A tryptophan on a β-strand sits at the heart of this site on [ribosomal protein bS18]-alanine N-acetyltransferase from Halanaerobiales. The binder is an 88-residue minibinder. Every structure and binding effect described here is computed, not measured.

Target sequence: MKLIIEPMQVADLDQVLEIEKESFSSPWSIAAFKKELIENQYAEYLVAKRKEDVLGYVGVWIILNEAHITTLAVESTYRRKGIARLMLSELFVKFANQGLDKITLEVRVSNHPGRELYKDYGFIEAGVRKNYYQDNKEDAVIMWKILNQ

Starting binder: QNFDDPIDLKQQLMIAYKHLRMNAIKSPDLPEEEWIGKLEELLELIELNKDDKELVEEIKPRYAHHLKMIDGDLKKLLEKYYKEIFNV

Co-folded model of the target and the binder:
Amino acid sequence: MKLIIEPMQVADLDQVLEIEKESFSSPWSIAAFKKELIENQYAEYLVAKRKEDVLGYVGVWIILNEAHITTLAVESTYRRKGIARLMLSELFVKFANQGLDKITLEVRVSNHPGRELYKDYGFIEAGVRKNYYQDNKEDAVIMWKILNQ
Amino acid sequence: QNFDDPIDLKQQLMIAYKHLRMNAIKSPDLPEEEWIGKLEELLELIELNKDDKELVEEIKPRYAHHLKMIDGDLKKLLEKYYKEIFNV
């Protein structure tokens, strides 16, 4: 079955929330996702779907000429199957075509698989933000990728 | 300081703003003192970037938009700091 990457819709949110709760210790609420999806004109949200199944999602905020990834997750049974790579590739092409300069994200210092994934995809580790994550006061590695046009 | 070198002041401002807003989504019940700390950092970074008019004019409407999306005591605190940060 063909994997499709498309704009997130309110109908996707039940499945998005299941992945969010599974993936993060401080998950977004359904109300927060709805507000972001409907009201935040500076945000873009995509889902990776196969038929009606949401396999992953990514959210970004556009600030100046930069895309700031705010959330990225893949359903646990579909991890390491290239879904995050496909979603990121879609964003790189989209934002390069829009003339954005870079895409950036934060990742827990302890998230070695995520850091390696992002390095493999051309992100560099640019710095550290101390005490970034509220649940355990863990530092974040700041990573970015320069978008060539 | 909350950042290592070589994160520049422009990037620090954008990340501090993003961090403030992400916490409003994920951790709205943080103690007021923690919110004040984040807002004081944002105020300082705006001052350090005051000559970058394009950056400040991008942050200001985003902050105002965020105010419309929140309620309660956090909204009142963010409104107070909006006036102070942007000289309104």

That tryptophan, target W61, meets K18, R21, M22 and I25 of binder helix 1. Helix 3 runs past target Y42 and L64, helix 2 forms salt bridges with target R129 and K137, and the N-terminal loop lies beside the target strand around G127. Each round makes substitutions in the running best, initially the starting binder, and they carry forward only if predicted binding improves.

Round 1 is Y17G+M69Q. Y17 in helix 1 grazes target I63, while M69 in helix 3 rests against target K35, E39 and N40 and hydrogen-bonds to K35 through its backbone. In prediction, the variant looks like a far worse binder than the running best. It cannot be placed reliably on the target. Glycine may destabilize the helix and glutamine may pack less well than methionine, but the effects are not separated.

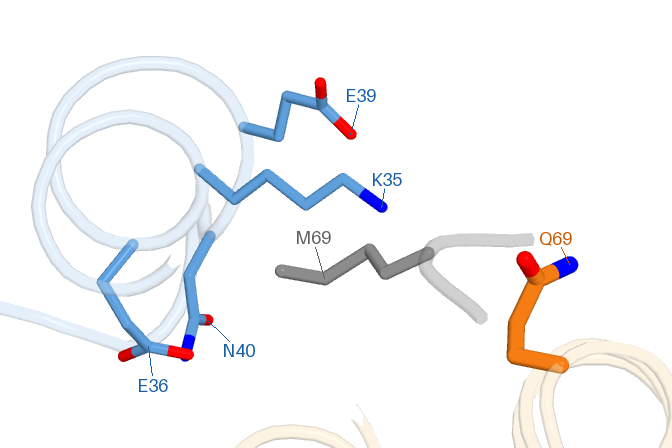
M69Q overlaid on the earlier pose near target K35, E36, E39 and N40, with the old side chain gray, the new one orange and target residues blue. These views use one predicted model apiece and draw its polar contacts as dashes; the discussion ignores those that don't recur across predictions.

Round 2 is P6F+I59V. P6 in the N-terminal loop brushes target A126, and I59 in helix 3 just reaches target I63. Compared with the running best, the pair produces much looser predicted binding. No dependable binding mode emerges, and such marginal starting contacts do not explain so large a loss.

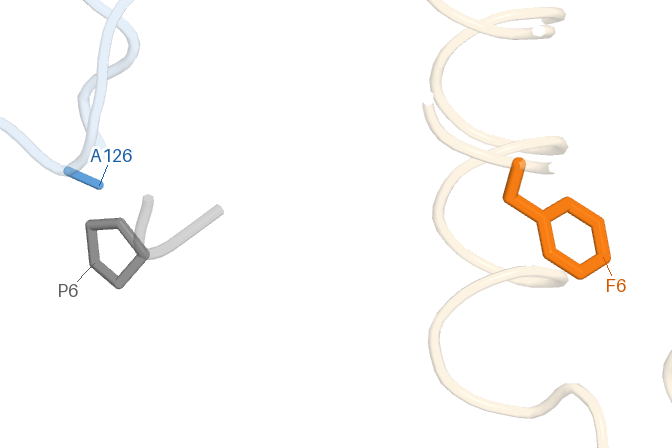
P6F overlaid on the earlier pose beside target A126.

Round 3 is N2Q+H19E. Loop residue N2 skims target V128, R129 and K130. H19 in helix 1 lies against target Y132 and hydrogen-bonds to its backbone and to target R129. Checked in silico, this looks like a major downgrade. The binder's placement becomes uncertain. Glutamate might seem a natural partner for arginine, but it may be a poor replacement for the ring against Y132, and N2Q could also contribute.

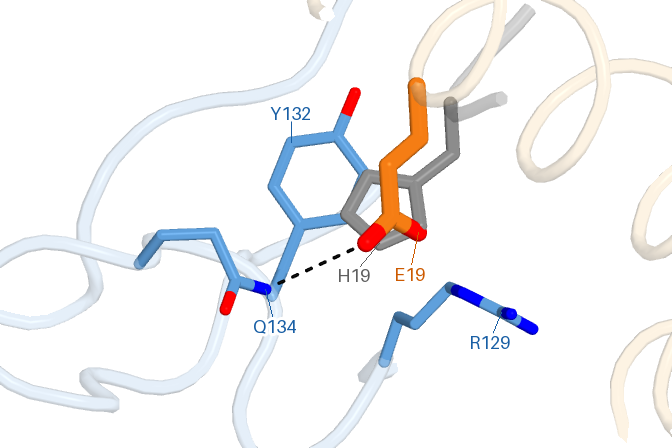
H19E with target R129, Y132 and Q134.

Round 4 is I7V+H19M+K26N+R62V. Loop residue I7 covers target A126, G127 and I142. In helix 1, H19 engages target R129 and Y132, and K26 meets target S26 and W28. R62 in helix 3 leans on target Y42 and hydrogen-bonds to the backbone of target I62. Judged against the running best, the set confers diminished predicted binding.

V7 hardly reaches the strand, M19 and V62 keep nonpolar contact but lose their hydrogen bonds, and N26 hydrogen-bonds to W28. The bond from binder Q11 to target E66 also goes. Thinner packing and lost polar anchors probably share the cost.

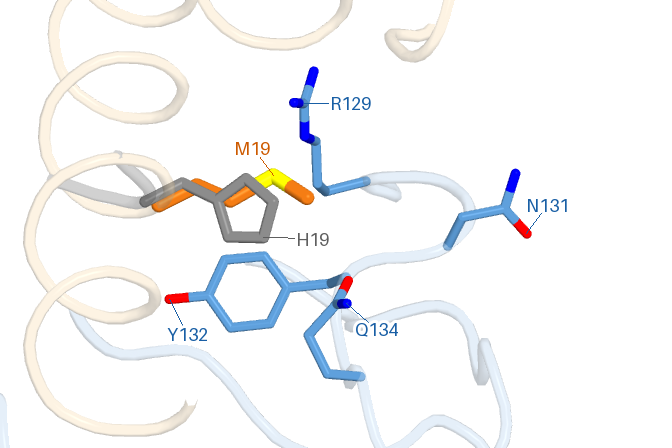
H19M with target R129, N131, Y132 and Q134.

Round 5 is D4F+I7W, both in the N-terminal loop. D4 has no lasting partner, and I7 fits against target A126, G127 and I142. With these substitutions, predicted affinity drops sharply. The complex has no well-defined arrangement. Tryptophan may be too bulky for the space isoleucine fills, although the added phenylalanine cannot be ruled out.

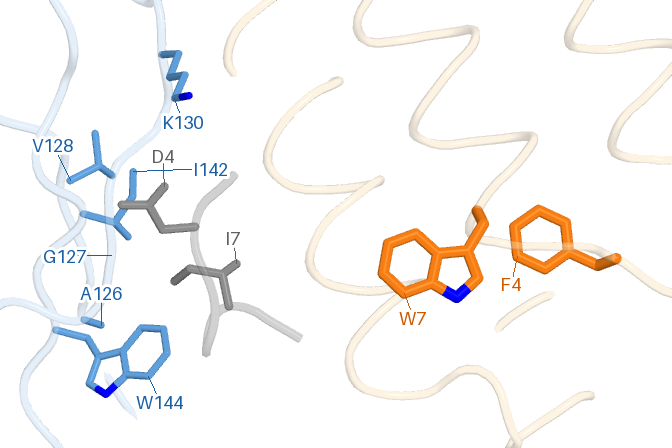
I7W and D4F overlaid on the earlier pose near target A126, G127, V128, I142 and W144.

Round 6 is R62Q alone. The arginine lies along target Y42 and hydrogen-bonds to the backbone of target I62. Given this substitution, the binder is expected to bind far worse. No trustworthy docked structure results. Glutamine can also donate a hydrogen bond, so arginine's reach or charge may be what matters in this particular sequence background.

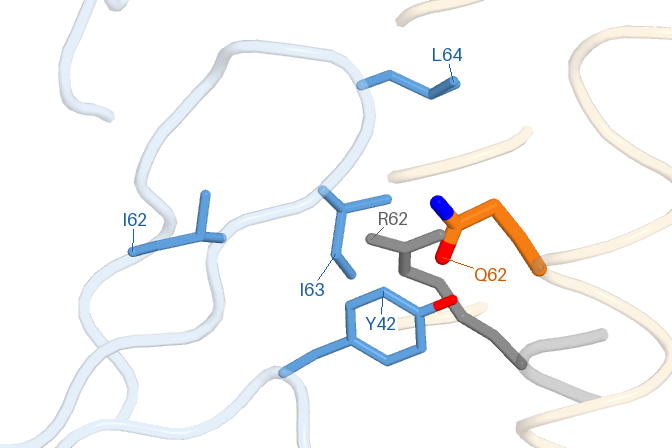
R62Q with target Y42, I62, I63 and L64.

Round 7 is F3H+E58L. Loop residue F3 lightly touches target V128, and E58 in helix 3 sits against target L64. The modelled variant looks like a much worse binder than the running best. Its position on the target is unresolved. Leucine beside leucine is chemically reasonable, and the contacts offer no clear explanation.

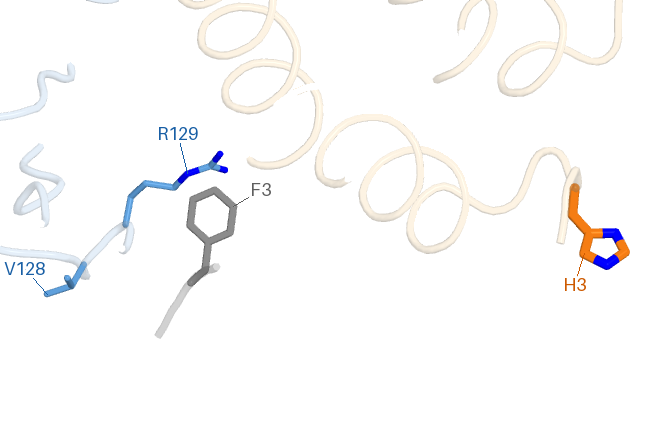
F3H overlaid on the earlier pose near target V128 and R129.

Round 8 is L30R, in the loop after helix 1, where leucine contacts target Q134. Compared with the running best, it produces far looser computed binding. The binder finds no convincing fit. One possibility is that a long, positive side chain is unwelcome near the target loop carrying K137; another is that leucine helps shape the binder's own loop.

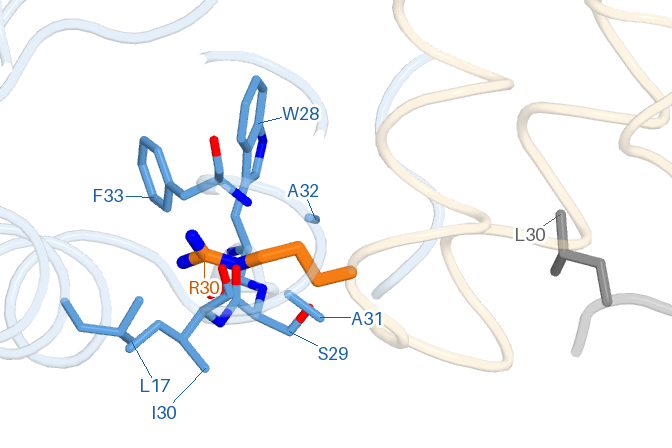
L30R overlaid on the earlier pose, with target residues including W28, S29, I30 and F33.

Round 9 is D4H+R21V. D4 makes no persistent contact, while R21 in helix 1 forms a salt bridge with target E36 and rests on W61. Checked in silico, the pair looks like a wash. H4 stays unengaged, and V21 keeps the W61 contact without the salt bridge. Binder H66 now reaches W61, while M22 and I25 leave target W28. The salt bridge seems dispensable, or the repacking offsets its loss.

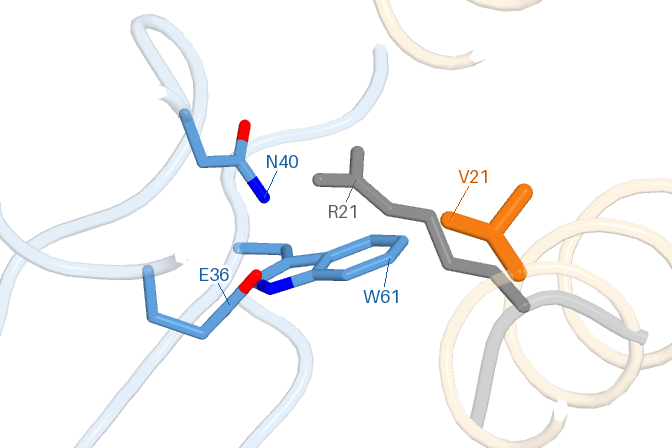
R21V with target E36, N40 and W61.

Round 10 is K18Q+H65Y. K18 in helix 1 stretches past target W61 and H68, pairs with E106 and hydrogen-bonds to the I69 backbone. H65 in helix 3 touches target Y42 and bonds to the backbone of target E39. Judged against the running best, the pair confers greatly diminished binding in the prediction. New contacts cannot be assigned with confidence. Neutral glutamine cannot keep the salt bridge, a plausible cause, though the larger tyrosine may also fit poorly.

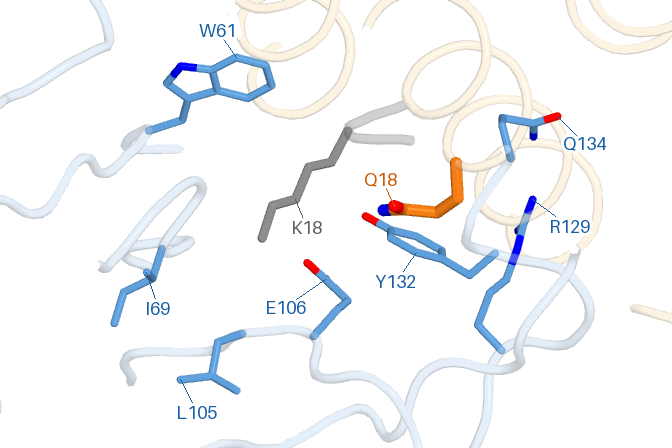
K18Q overlaid on the earlier pose, with target residues including W61, I69 and E106.

Round 11 is N2R+I7M+K18Q+E41P. N2 lies loosely by target V128 to K130, I7 covers target A126, G127 and I142, K18 pairs with target E106, and E41 in helix 2 pairs with target R129. With all of these, affinity is expected to decrease steeply. There is no reliable bound structure. Both salt bridges lose their binder charge and proline probably disrupts helix 2, so no single cause stands out.

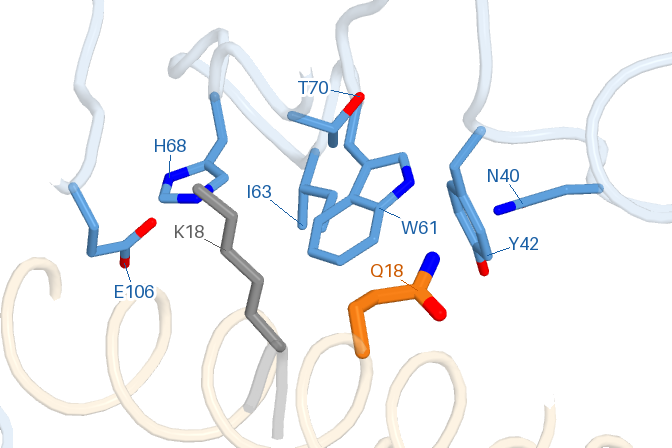
K18Q with target residues including W61, H68, T70 and E106.

Round 12 is P61K. This proline sits within helix 3 and makes only glancing contact with target Y42. Given the lysine, the binder is predicted to bind the target better. K61 lies against Y42, and binder Y17 and H65 settle onto target I63 and N40, respectively. Lysine's methylene chain suits an aromatic face, and removing proline may also let the helix form more regularly. P61K carries forward.

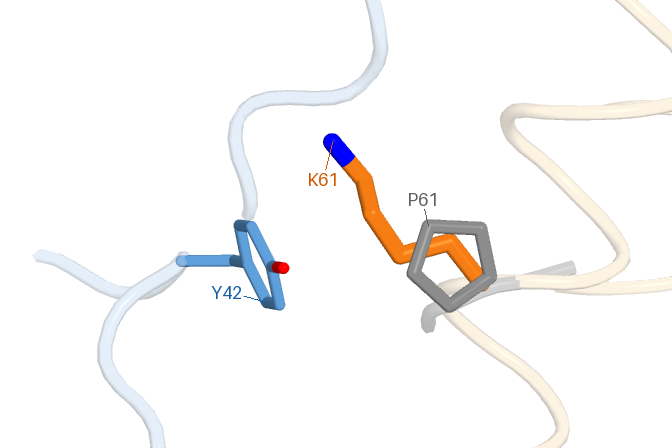
P61K beside target Y42.

Round 13 is P6S+R62Q. In the running best, P6 has no stable contact, while R62 touches target Y42 and I63 and bonds to the I62 backbone. The variant looks like a better binder than the running best in prediction, and both substitutions are kept.

S6 hydrogen-bonds to the backbone of target A126, and binder D4 now lies along target G127 and V128, bonding to the V128 backbone. Q62 retains the Y42 contact and the I62 bond, although K61 leaves Y42. R62Q alone fares badly in round 6, so context matters: the better-anchored loop, the earlier P61K or both may make glutamine acceptable.

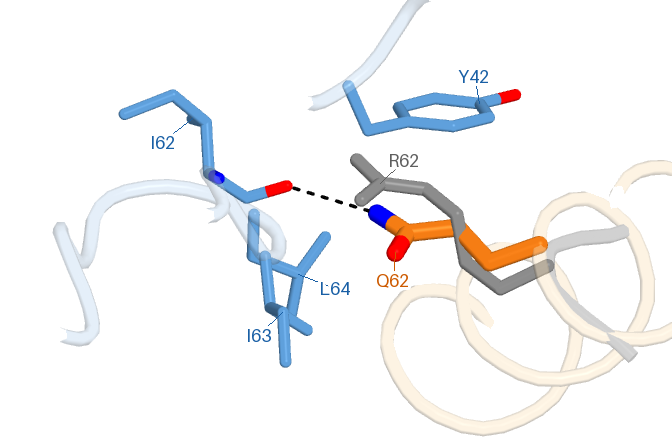
R62Q among target Y42, I62, I63 and L64.

Round 14 is L43K, at a helix 2 position with no regular target contact. Compared with the running best, it produces roughly equivalent predicted binding and is not kept. K43 also stays clear of the target, which probably accounts for the indifference. Elsewhere, binder M69 picks up target E36 and binder Y17 releases target I63.

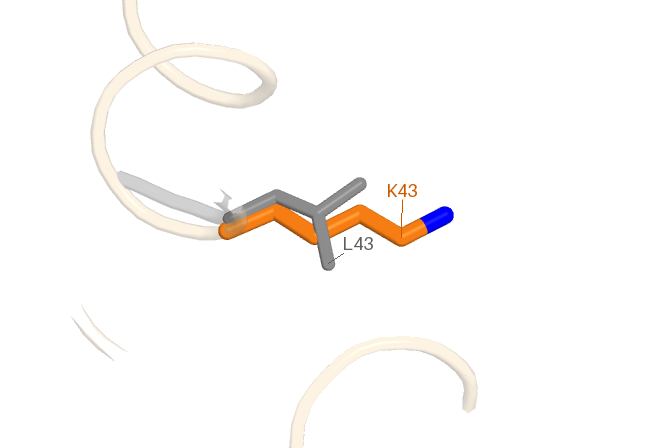
L43K, with no target residue near enough to draw.

Round 15 is D8P+R21M+K38Y+L43K. Loop residue D8 and helix 2 residue L43 have no consistent partners. R21 now hydrogen-bonds to target N40 and rests on W61, and K38 in helix 2 grazes target Q134. Checked in silico, the set looks like an upgrade, and it becomes the running best.

P8 sits against target W144, M21 keeps the W61 contact, Y38 hydrogen-bonds to Q134, and K43 remains off the interface. Binder H66 now bonds to N40. Proline and methionine both offer nonpolar surfaces suited to tryptophan rings. Since L43K alone is neutral, the gain probably lies among the other substitutions, none of which is isolated.

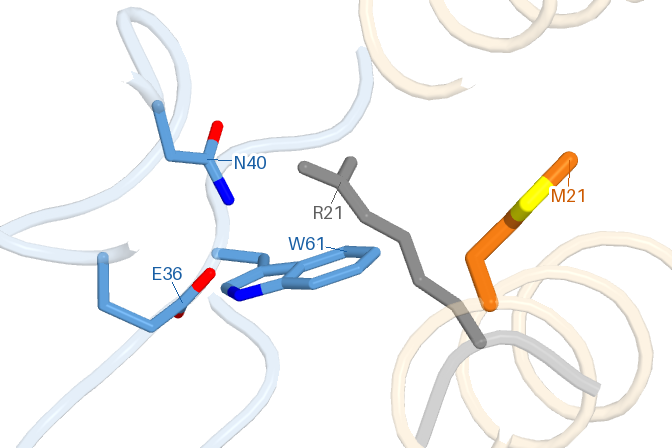
R21M with target E36, N40 and W61.

Round 16 is Q11K+M22Y+Y38E+M69K. In helix 1, Q11 bonds to target E66 and touches W144, while M22 nestles among target W28, W61 and T70. Y38 bonds to target Q134, and M69 spans target K35, E39 and N40. With this combination, affinity is predicted to decrease.

K11 forms a salt bridge with E66 and a hydrogen bond to target T104, and Y22 adds a bond to W28. However, E38 disengages, and K69 keeps only faint contact and loses the backbone bond to K35, perhaps through charge repulsion. These losses may outweigh the new polar contacts.

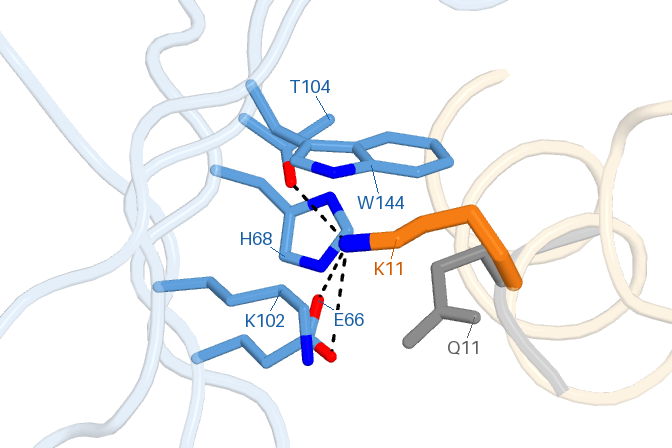
Q11K with target E66, H68, K102, T104 and W144.

Round 17 is D4E+E34Q+E58L+M69G. D4 lies along target G127 and V128, E34 in helix 2 pairs with target K137, E58 meets target L64, and M69 covers target K35, E39 and N40. Given these substitutions, the binder is expected to bind worse.

E4 keeps the bonds to the V128 backbone but leaves G127, Q34 trades the salt bridge for a hydrogen bond to target Q134, and L58 adds target I63. G69 scarcely reaches K35, and binder D71 loses its salt bridge to that lysine. The missing methionine side chain and salt bridges are plausible causes.

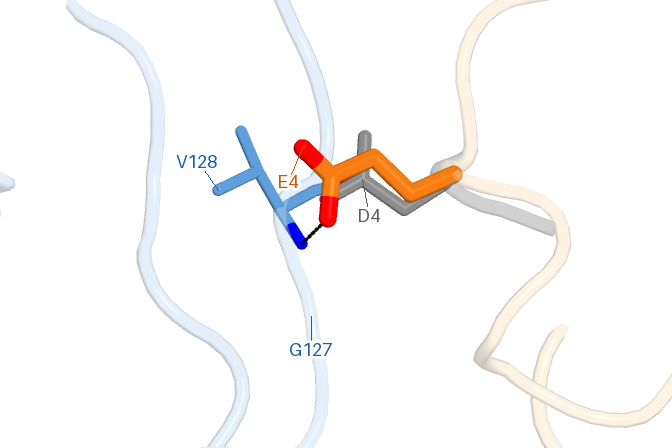
D4E with target G127 and V128.

The overall best is the round 15 design, which carries P6S+D8P+R21M+K38Y+L43K+P61K+R62Q. It is predicted to bind far better than the start, with a confidently modelled interface.

Final binder: QNFDDSIPLKQQLMIAYKHLMMNAIKSPDLPEEEWIGYLEELKELIELNKDDKELVEEIKKQYAHHLKMIDGDLKKLLEKYYKEIFNV

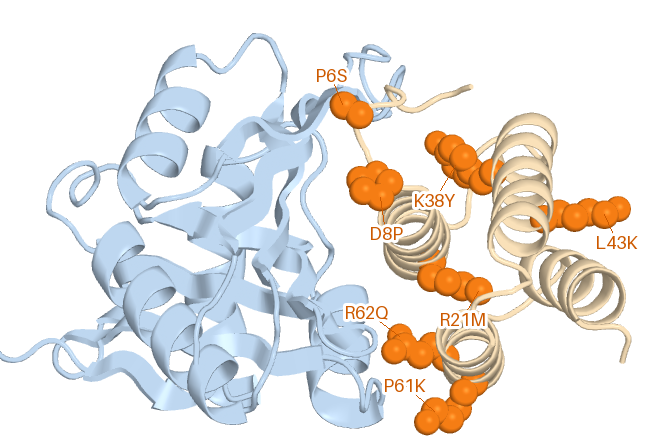
The whole final complex, with the target pale blue, the binder pale orange and side chains that differ from the start as orange spheres.

The predictions favor a helix 1 that covers target W61 and its neighbors with nonpolar side chains, here M21, M22 and I25. Around that patch, they favor keeping a lysine at 18 for target E106, a histidine at 19 for target Y132 and a hydrogen-bond donor at 11 for target E66. The N-terminal loop does best with D4 and S6 bonding to the target backbone at V128 and A126, and with the modestly sized, nonpolar I7 and P8 against target W144.

In helix 2, the favored design has glutamates at 34 and 41 facing target K137 and R129, and a tyrosine at 38 reaching target Q134. Helix 3 does better with lysine than proline at 61, and it uses polar side chains at 62 and 65 to bond to the target backbone near Y42, with methionine at 69 against target K35, E39 and N40.

The predictions argue directly against arginine at 30, and against glutamine at 62 in the otherwise unchanged starting binder. They also disfavor resizing I7, replacing K18, H19, E58 or M69, and putting glycine or proline into the helices, though each of those warnings rests on substitutions made in combination.